Student: What is the target?

Tutor: A response regulator receiver protein from Chitinophaga, or possibly one domain of it. The site spans several strands and neighboring loops.

Student: These are the sequences.

Target: MQKPLLLLIKDTTREKIENEEILYATVEKHYTKIVLINDRNFIVRTSLRRFEKRLPPNLFIRIHKNYIVCLRHIRYVDTVVTMKNGEPLPISKEFKESFLSNFDII

Starting antibody Fv: VH: EVQLQQSGPELVKPGASVKMSCKASGYTFTSYLMHWVKQKPGQGLEWIGFIYAKFDYTKYNEKFKGKATLTSDKSSSTAYMELSSLTSKDSAVYYCARFNIYYSKIDYWGQGTTLTVSS VL: DVLMTQTPLSLPVSLGDQASISCRSSQSLSDDDGINLLEWYLQKPGQSPKLLIYKASKRFSGVPDRFSGSGSGTDFTLKISRVEAEDLGVYYCFQQGFKPFTFGGGTKLEIK

Structure prediction before any mutation:
């Protein structure tokens, strides 16, 4: 079982974030923005690549150089990946085949 | 302060095209979706489609494919809708409305653009 | 397309009455996390629609607590505990669970 995250939010206070709360993560300038299903987000001082390594690979997949998504929170997929918050996110060619391999496509 | 300022009323003849605008201010234009909604006089609301300027991604209600074209200009923070091959059935008030992706809601609406198609 | 059916079409009230407006969808709007992307709007005469409730039950900022939304799946309700004059107008439900996104036909709240 993958460990939850403990993110620094103010001074010495950290908040526990369960992996299943994460909708997606993205690059924001020199930080990673973590968007949650509960209408909250966090900015953390790490690269998206470094952050990706902390996430369970059975739950999270890179879809674009700037986006990693939680598989459980995908609403539908067509030319983009639409998350459960309604936001369409781009799939790049480099990641599309790997992304689709996570699904039993009928 | 979030504002969506739509272009003024249009009176046009059948068969023409019209392009109306929605200028956004008070927020980062590329961070939100822009929906377009039709309201015929004395009737309900009908979703036309949206544009996500961040990726130039558009999605249309199938009813409006071929009728409506959604575009945007990031440098002026302006969304556009062009309606083609106009008929009297296109006479309506058209709204732009901002979708907040962080809260999954349409939170602000423009004042509406009245289109009258008259022979 | 998901059909959104509002009842009643017209709801005459006296000021101070409780009002209840129903919205029914032709398919469930609940996702596997229990989220219902259903919104309620009020359109006052001569104005654009204003958001009241999102995600079926969450009040938008600045909306008085006399407004409440409830329901899940296919059945949704907007309640106004004590109607005031500024509450008069046409109420719409709206779903964003399935494309195309669709509005209900509207419920006109008016004085008896």
């Amino acid at each position: 079982m993958q460990k939850p995250l403990l993110l620094l939010i103010k001074d010495t206070t950290r908040e526990k974030i369960e992996n299943e709360e994460i909708l997606y993560a993205t690059v924001e300038k020199h930080y990673t923005k973590i968007v949650l299903i509960n209408d909250r987000n966090f900015i953390v001082r790490t690269s998206l690549r470094r952050f990706e390594k902390r996430l369970p690979p059975n739950l999270f997949i890179r879809i674009h150089k700037n986006y990693i998504v939680c598989l459980r929170h995908i609403r539908y997929v067509d030319t983009v990946v639409t998350m459960k918050n309604g936001e369409p996110l781009p799939i790049s060619k480099e990641f599309k085949e790997s992304f689709l391999s996570n699904f039993d496509i009928i | 302060e979030v504002q969506l300022q739509q272009s003024g009323p249009e009176l046009v003849k059948p068969g023409a095209s019209v392009k109306m605008s929605c200028k956004a201010s008070g927020y980062t234009f590329t961070s939100y979706l822009m929906h377009w909604v039709k309201q015929k006089p004395g009737q309900g609301l009908e979703w036309i489609g949206f544009i996500y300027a961040k990726f130039d991604y558009t999605k249309y209600n199938e009813k409006f494919k071929g009728k409506a074209t959604l575009t945007s200009d990031k440098s002026s923070s302006t969304a556009y809708m062009e309606l083609s091959s106009l008929t009297s059935k296109d006479s309506a008030v058209y709204y732009c409305a901002r979708f907040n992706i962080y809260y999954s809601k349409i939170d602000y609406w423009g004042q509406g653009t009245t289109l009258t198609v008259s022979s | 397309d998901v059909l959104m059916t509002q009842t009643p079409l017209s709801l005459p009230v006296s000021l101070g009455d409780q009002a209840s407006i129903s919205c029914r969808s032709s398919q469930s709007l609940s996702d596997d996390d229990g989220i219902n992307l259903l919104e309620w709007y009020l359109q006052k005469p001569g104005q654009s629609p204003k958001l009241l409730i999102y995600k079926a039950s969450k009040r938008f900022s600045g909306v008085p607590d006399r407004f409440s939304g409830s329901g899940s799946g296919t059945d949704f309700t907007l309640k106004i505990s004590r109607v005031e004059a500024e509450d008069l107008g046409v109420y719409y439900c709206f779903q964003q669970g399935f494309k195309p996104f669709t509005f209900g036909g509207g419920t006109k709240l008016e004085i008896k």

How should I read the site?

Tutor: The stretch from Gly86 to Pro90, together with Tyr67, Tyr76 and Val80, offers packing surface. Asp39, Arg75, Asp78, Lys84 and Glu87 carry charges. Binder residues are marked HC or LC for heavy or light chain, numbered sequentially along each, and unmarked residues are the target's. All structures and binding effects here are computed; none of these antibodies has been made or assayed.

Student: What does HC Ile101Tyr/HC Tyr102His/LC Gly97Asp do?

Tutor: It is predicted to be damaging. In the starting design, HC Ile101 in CDR-H3 lies against Glu87 and makes a backbone hydrogen bond to Asn85, HC Tyr102 hydrogen-bonds to Lys33, and LC Gly97 in CDR-L3 grazes Arg75. The candidate cannot be placed reliably, so the cause is unclear. The starting design remains the current lead.

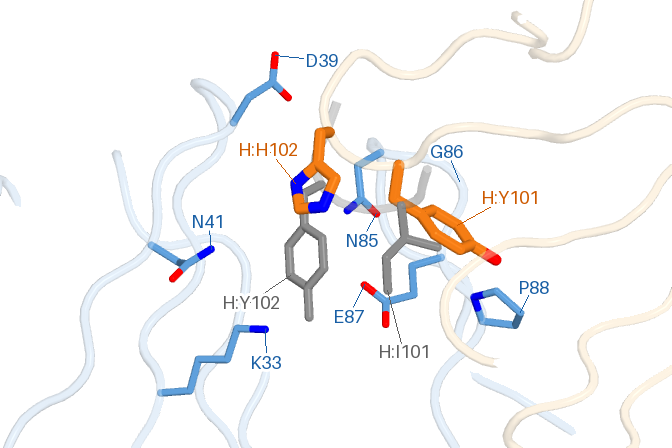
HC Ile101Tyr/HC Tyr102His near Lys33, Asn85 and Glu87, with old side chains gray, new ones orange and target residues blue. Throughout, dashed lines are the polar contacts of just the one model drawn; only those that persist from model to model count as bonds in the text.

Student: And HC Tyr52Trp/LC Tyr54Leu/LC Gly97Val?

Tutor: Expect a weaker binder. HC Tyr52 in CDR-H2 hydrogen-bonds to Glu87 and rests against it and Pro88, while LC Tyr54, in the framework, has no lasting contact. Tryptophan may fit that spot poorly, but the binding geometry is uncertain and the mutations cannot be separated.

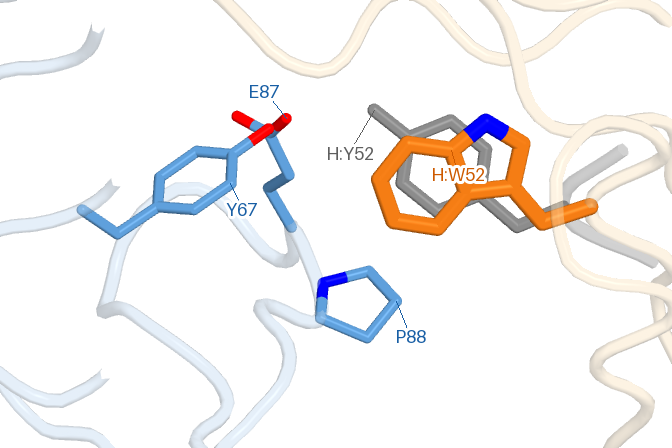
HC Tyr52Trp, overlaid on the earlier design's pose, near Tyr67, Glu87 and Pro88.

Student: What about LC Lys99Tyr alone?

Tutor: This is predicted to be advantageous and becomes the current lead. Both side chains at this CDR-L3 position lie against Tyr76, but an aromatic ring probably makes a better partner than flexible lysine. The gain comes despite LC Asp31 losing its salt bridge to Arg75.

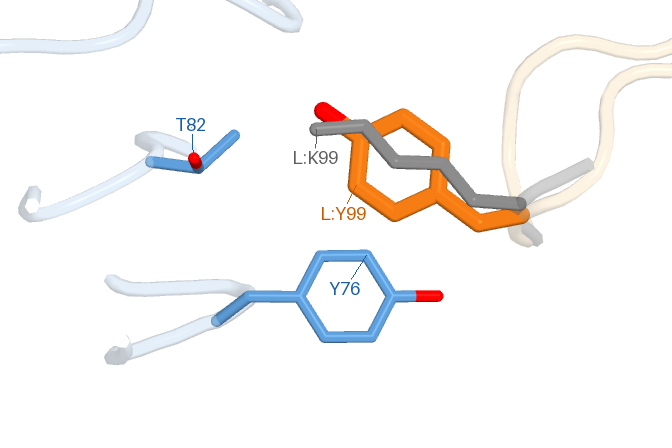
LC Lys99Tyr beside Tyr76 and Thr82.

Student: How does HC Tyr52His fare?

Tutor: It is expected to be a much weaker binder. In the current lead the tyrosine sits against Pro88; with histidine, no dependable arrangement emerges. The smaller, more polar ring may cover proline less well.

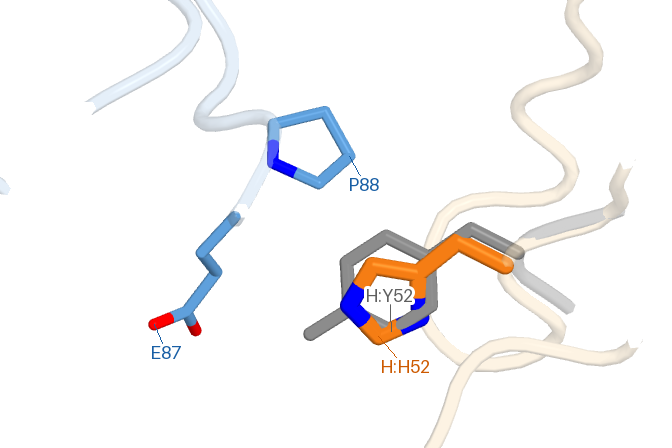
HC Tyr52His beside Glu87 and Pro88.

Student: What happens with HC Tyr102Ser/HC Lys105Arg?

Tutor: The pair is predicted to be advantageous and is carried forward. In CDR-H3, HC Ser102 gives up tyrosine's hydrogen bond and packing with Lys33 and only brushes Asp39. Neither residue at HC 105 holds a contact, and HC Ile101 loses its backbone bond to Asn85. These contacts do not explain the gain.

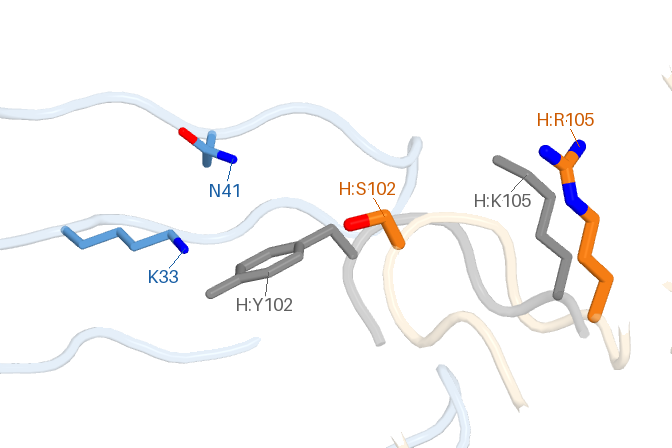
HC Tyr102Ser/HC Lys105Arg near Lys33 and Asn41.

Student: And HC Leu33Gln/HC Ser102Arg/LC Leu37Tyr?

Tutor: The prediction is severely damaging. In CDR-H1, HC Gln33 trades leucine's contact with Pro88 for a hydrogen bond to the Gly86 backbone, and HC Phe50 also leaves Pro88. HC Arg102 still only skims Asp39. In CDR-L1, LC Tyr37 turns marginal contacts into packing against Arg75 and a bond to the Lys84 backbone. The new hydrogen bonds perhaps cannot repay uncovering Pro88.

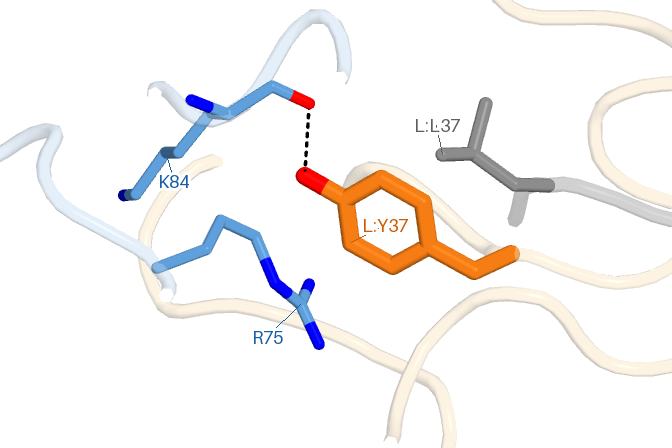
LC Leu37Tyr beside Arg75 and Lys84.

Student: What does LC Asp32Thr/LC Tyr99Arg give?

Tutor: A weaker binder is expected. In CDR-L1, the salt bridge from LC Asp32 to Lys84 becomes a neutral hydrogen bond. LC Arg99 keeps the packing and backbone bond with Tyr76 and adds a salt bridge to Asp78. That may not make up for losing the acid, the ring, or both.

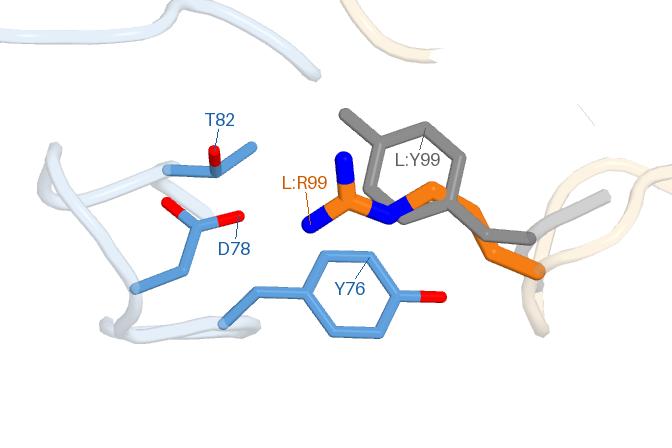
LC Tyr99Arg near Tyr76, Asp78 and Thr82.

Student: How about HC Lys54Ile/LC Asp32Gln?

Tutor: It is predicted to be damaging. HC 54 in CDR-H2 loses a faint contact with Tyr67, and HC Phe55 shifts from Tyr67 toward Val80, Pro88 and Leu89. LC Gln32 merely grazes Arg72 and Lys84, so the missing salt bridge is a plausible cost.

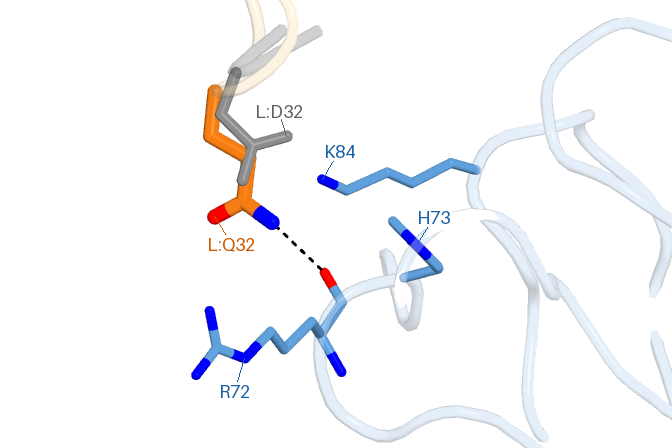
LC Asp32Gln near Arg72, His73 and Lys84.

Student: And HC Phe99Glu/LC Tyr99Phe?

Tutor: The expectation is a far weaker binder, with no trustworthy placement. HC Phe99 in CDR-H3 rests on Gly86, where a charge could be hard to bury. LC Phe99 keeps a ring at the position facing Tyr76 but lacks the hydroxyl. The charge is the more drastic change, though neither is isolated.

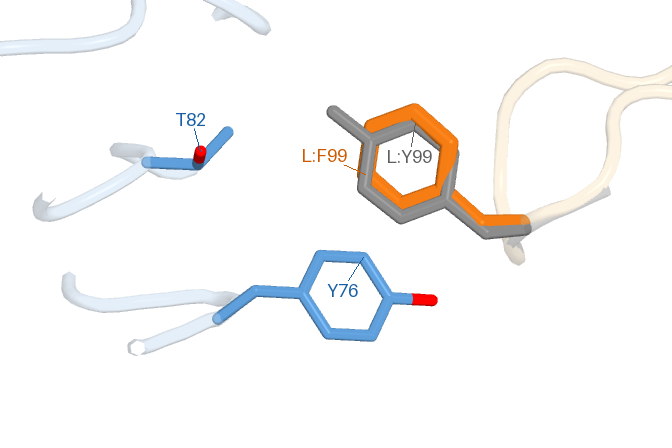
LC Tyr99Phe, overlaid on the earlier design's pose, near Tyr76 and Thr82.

Student: What comes of LC Lys55Tyr/LC Tyr99Asp?

Tutor: These are predicted to be damaging together. LC 55 in CDR-L2 loses its salt bridge to Asp39. LC Asp99 lets go of Tyr76, and LC Gly97 loses its backbone bond there. HC Lys59 now meets Tyr76 and HC Ile101 meets Asn85, apparently without compensating.

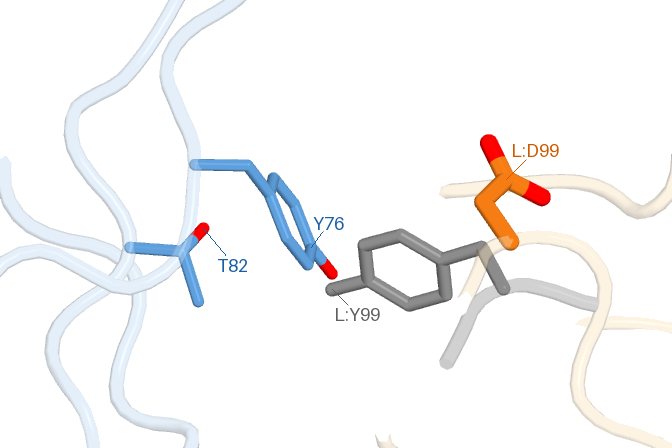
LC Tyr99Asp near Tyr76 and Thr82.

Student: What about HC Tyr52His/HC Tyr57Ser/HC Ile101Val?

Tutor: It is predicted to be highly damaging, and its position on the target is unresolved. All the side chains shrink: HC Tyr52 engages Glu87 and Pro88, HC Tyr57 in CDR-H2 bonds to Asp78 and covers Val80 and Pro88, and HC Ile101 meets Glu87. HC Tyr52His is already costly alone, so this says little about the others.

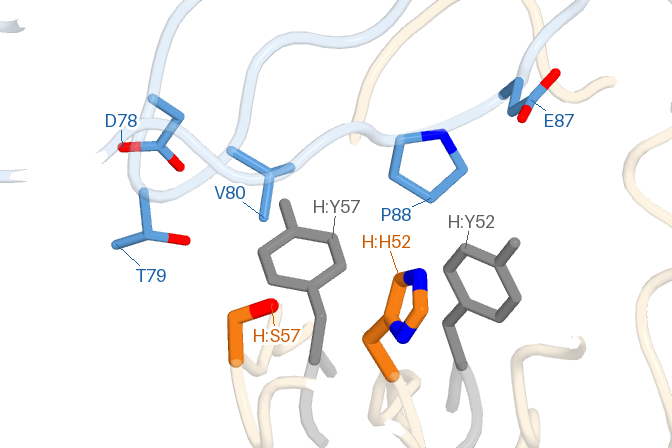
HC Tyr57Ser/HC Tyr52His near Asp78, Val80, Glu87 and Pro88.

Student: And HC Phe55Ile/HC Ile101Phe?

Tutor: This is expected to be a stronger binder and takes over as the current lead. In CDR-H2, HC Ile55 leaves Tyr67, keeps Pro90 and adds Pro88 and Leu89. HC Phe101 spreads across Gly86, Glu87 and Pro88, where isoleucine meets only Glu87. Fuller nonpolar coverage of this stretch probably helps. LC Asp31 also regains Arg75, and LC Phe98 makes a backbone bond to Tyr76 as LC Tyr99 loses its own, while LC Lys55 releases Asp39.

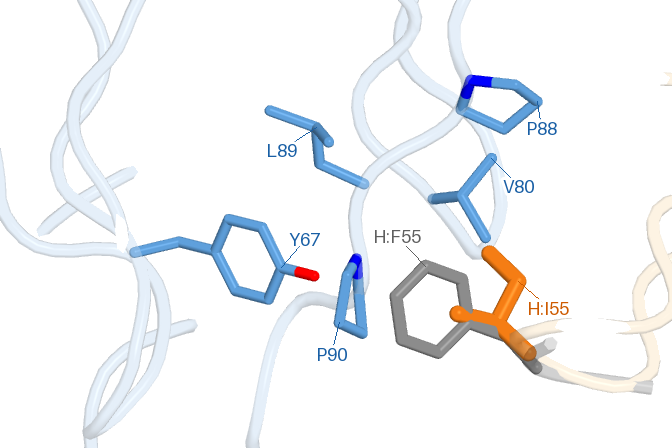
HC Phe55Ile near Tyr67, Pro88, Leu89 and Pro90.

Student: What does HC Met34Thr/LC Phe98His do?

Tutor: It is predicted to be tolerated, with no real change, so the current lead stays. HC 34 in CDR-H1 has no stable target contact either way. LC 98 in CDR-L3 goes from a backbone bond with Tyr76 to a glancing touch, suggesting that this bond is dispensable.

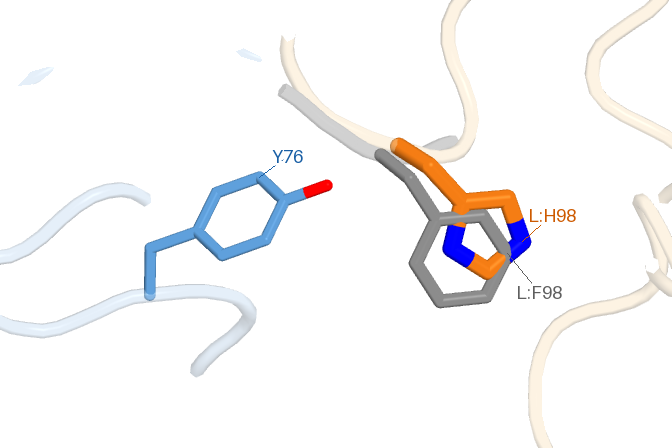
LC Phe98His beside Tyr76.

Student: And HC Phe101Ile/LC Asp32Glu?

Tutor: A weaker binder is expected. LC Glu32 keeps the Lys84 salt bridge, but HC Ile101 retreats to Glu87 alone. LC Asp31 loses Arg75, LC Lys55 recovers Asp39, HC Tyr57 settles against Asp78, and the backbone bond to Tyr76 returns from LC Phe98 to LC Tyr99. This fits a benefit from phenylalanine, although the longer acid could also cost something.

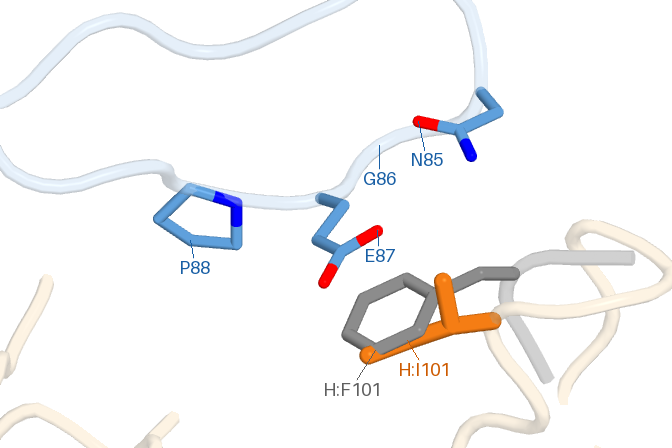
HC Phe101Ile near Gly86, Glu87 and Pro88.

Student: How does HC Leu33Thr/HC Ser104Ile/LC Gly97Leu fare?

Tutor: It is predicted to be advantageous and becomes the current lead. LC Leu97 keeps the backbone bond to Tyr76 and adds packing against Arg75. In CDR-H3, HC Ile104 swaps a hydrogen bond to the Asn85 backbone for packing on that residue, and HC Ser102 now bonds to Asp39. Meanwhile HC Thr33 only brushes Pro88, HC Phe99 leaves Gly86, and LC Phe98 drops its Tyr76 bond. The new packing may outweigh those losses, but no single mutation can take the credit.

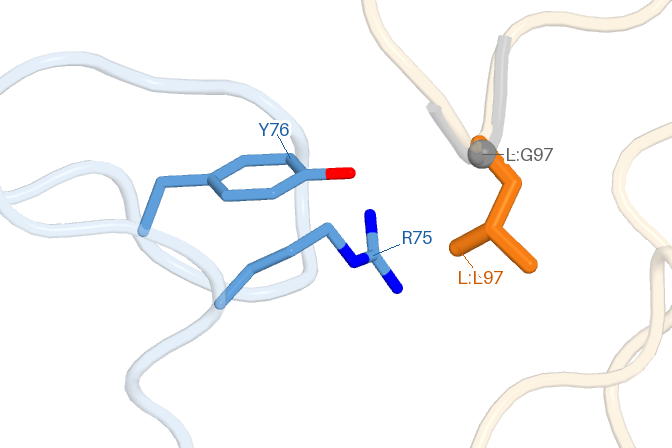
LC Gly97Leu beside Arg75 and Tyr76.

Student: What about HC Tyr103Asn/HC Ile104Gln?

Tutor: The pair is predicted to be tolerated, about level with the current lead, and is not kept. HC 103 only skims Asp39 either way, and HC Gln104 lies against Asn85 as isoleucine does, so that contact seems not to need a purely nonpolar side chain. HC Ser102 loses its Asp39 bond at little apparent cost.

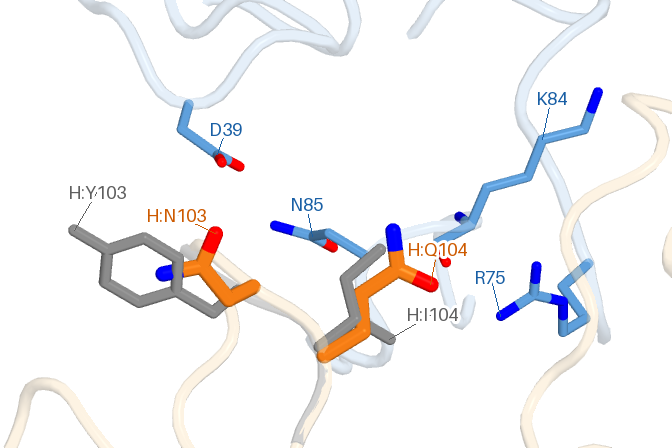
HC Ile104Gln/HC Tyr103Asn near Asp39, Lys84 and Asn85.

Student: And HC Tyr52Ile?

Tutor: It is expected to be a much weaker binder. Isoleucine still reaches Pro88 but loses both the hydrogen bond and the packing with Glu87. HC Phe50 slips off Pro88, HC Ser102 off Asp39, and LC Asp31 off Arg75. Tyrosine's ring and hydroxyl together seem to steady the wider interface.

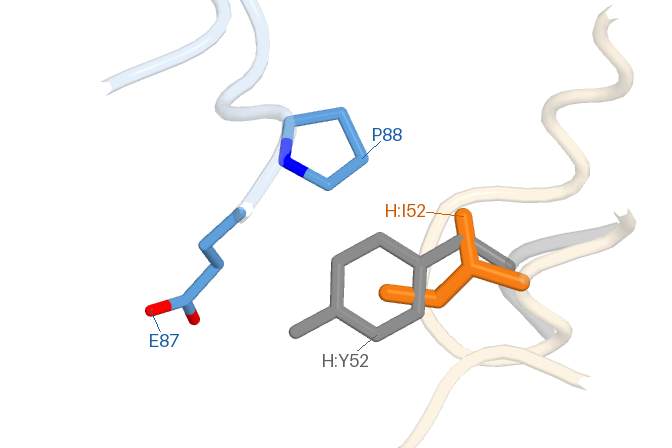
HC Tyr52Ile beside Glu87 and Pro88.

Student: Which design comes out best overall?

Tutor: The current lead, carrying HC Leu33Thr/HC Phe55Ile/HC Ile101Phe/HC Tyr102Ser/HC Ser104Ile/HC Lys105Arg/LC Gly97Leu/LC Lys99Tyr. It is expected to be a far stronger binder than the starting design, and its interface is modelled with confidence.

Its sequence: VH: EVQLQQSGPELVKPGASVKMSCKASGYTFTSYTMHWVKQKPGQGLEWIGFIYAKIDYTKYNEKFKGKATLTSDKSSSTAYMELSSLTSKDSAVYYCARFNFSYIRIDYWGQGTTLTVSS VL: DVLMTQTPLSLPVSLGDQASISCRSSQSLSDDDGINLLEWYLQKPGQSPKLLIYKASKRFSGVPDRFSGSGSGTDFTLKISRVEAEDLGVYYCFQQLFYPFTFGGGTKLEIK

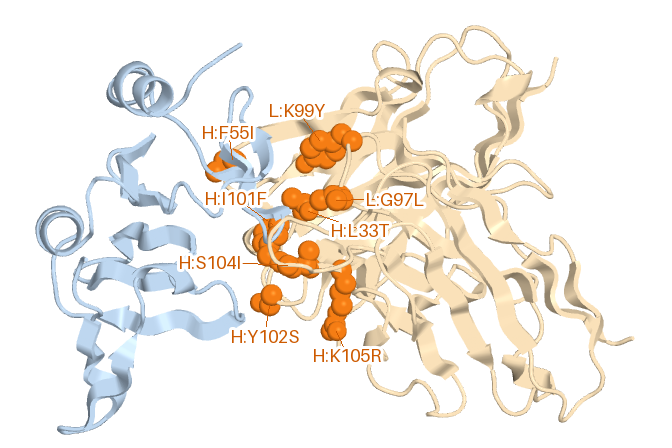
The whole final complex, with the target pale blue, the binder pale orange and side chains that differ from the start as orange spheres.

Student: So what does this target want from a binder?

Tutor: The predictions favor broad coverage of the stretch around Pro88, using aromatic rings at HC Phe50, HC Tyr52, HC Tyr57 and HC Phe101, with HC Ile55 reaching Leu89 and Pro90. The evidence is clearest for tyrosine at HC 52, which also bonds to Glu87, and at LC 99, against Tyr76. The best design also sets LC Leu97 against Arg75 and HC Ile104 against Asn85, though these arrive together and glutamine seems acceptable at HC 104.

Around this packing, the models favor matched charges: LC Asp31 for Arg75, LC Asp32 and LC Asp33 for Lys84, and HC Lys59 for Asp78. Contacts with Lys33 and Asp39 look less important.

They argue against replacing HC Tyr52 and, less firmly because those mutations come in groups, against changing LC Asp32 or putting a charge at HC 99 or LC 99. Added hydrogen bonds or salt bridges do not by themselves predict stronger binding, particularly when packing against Pro88 is given up.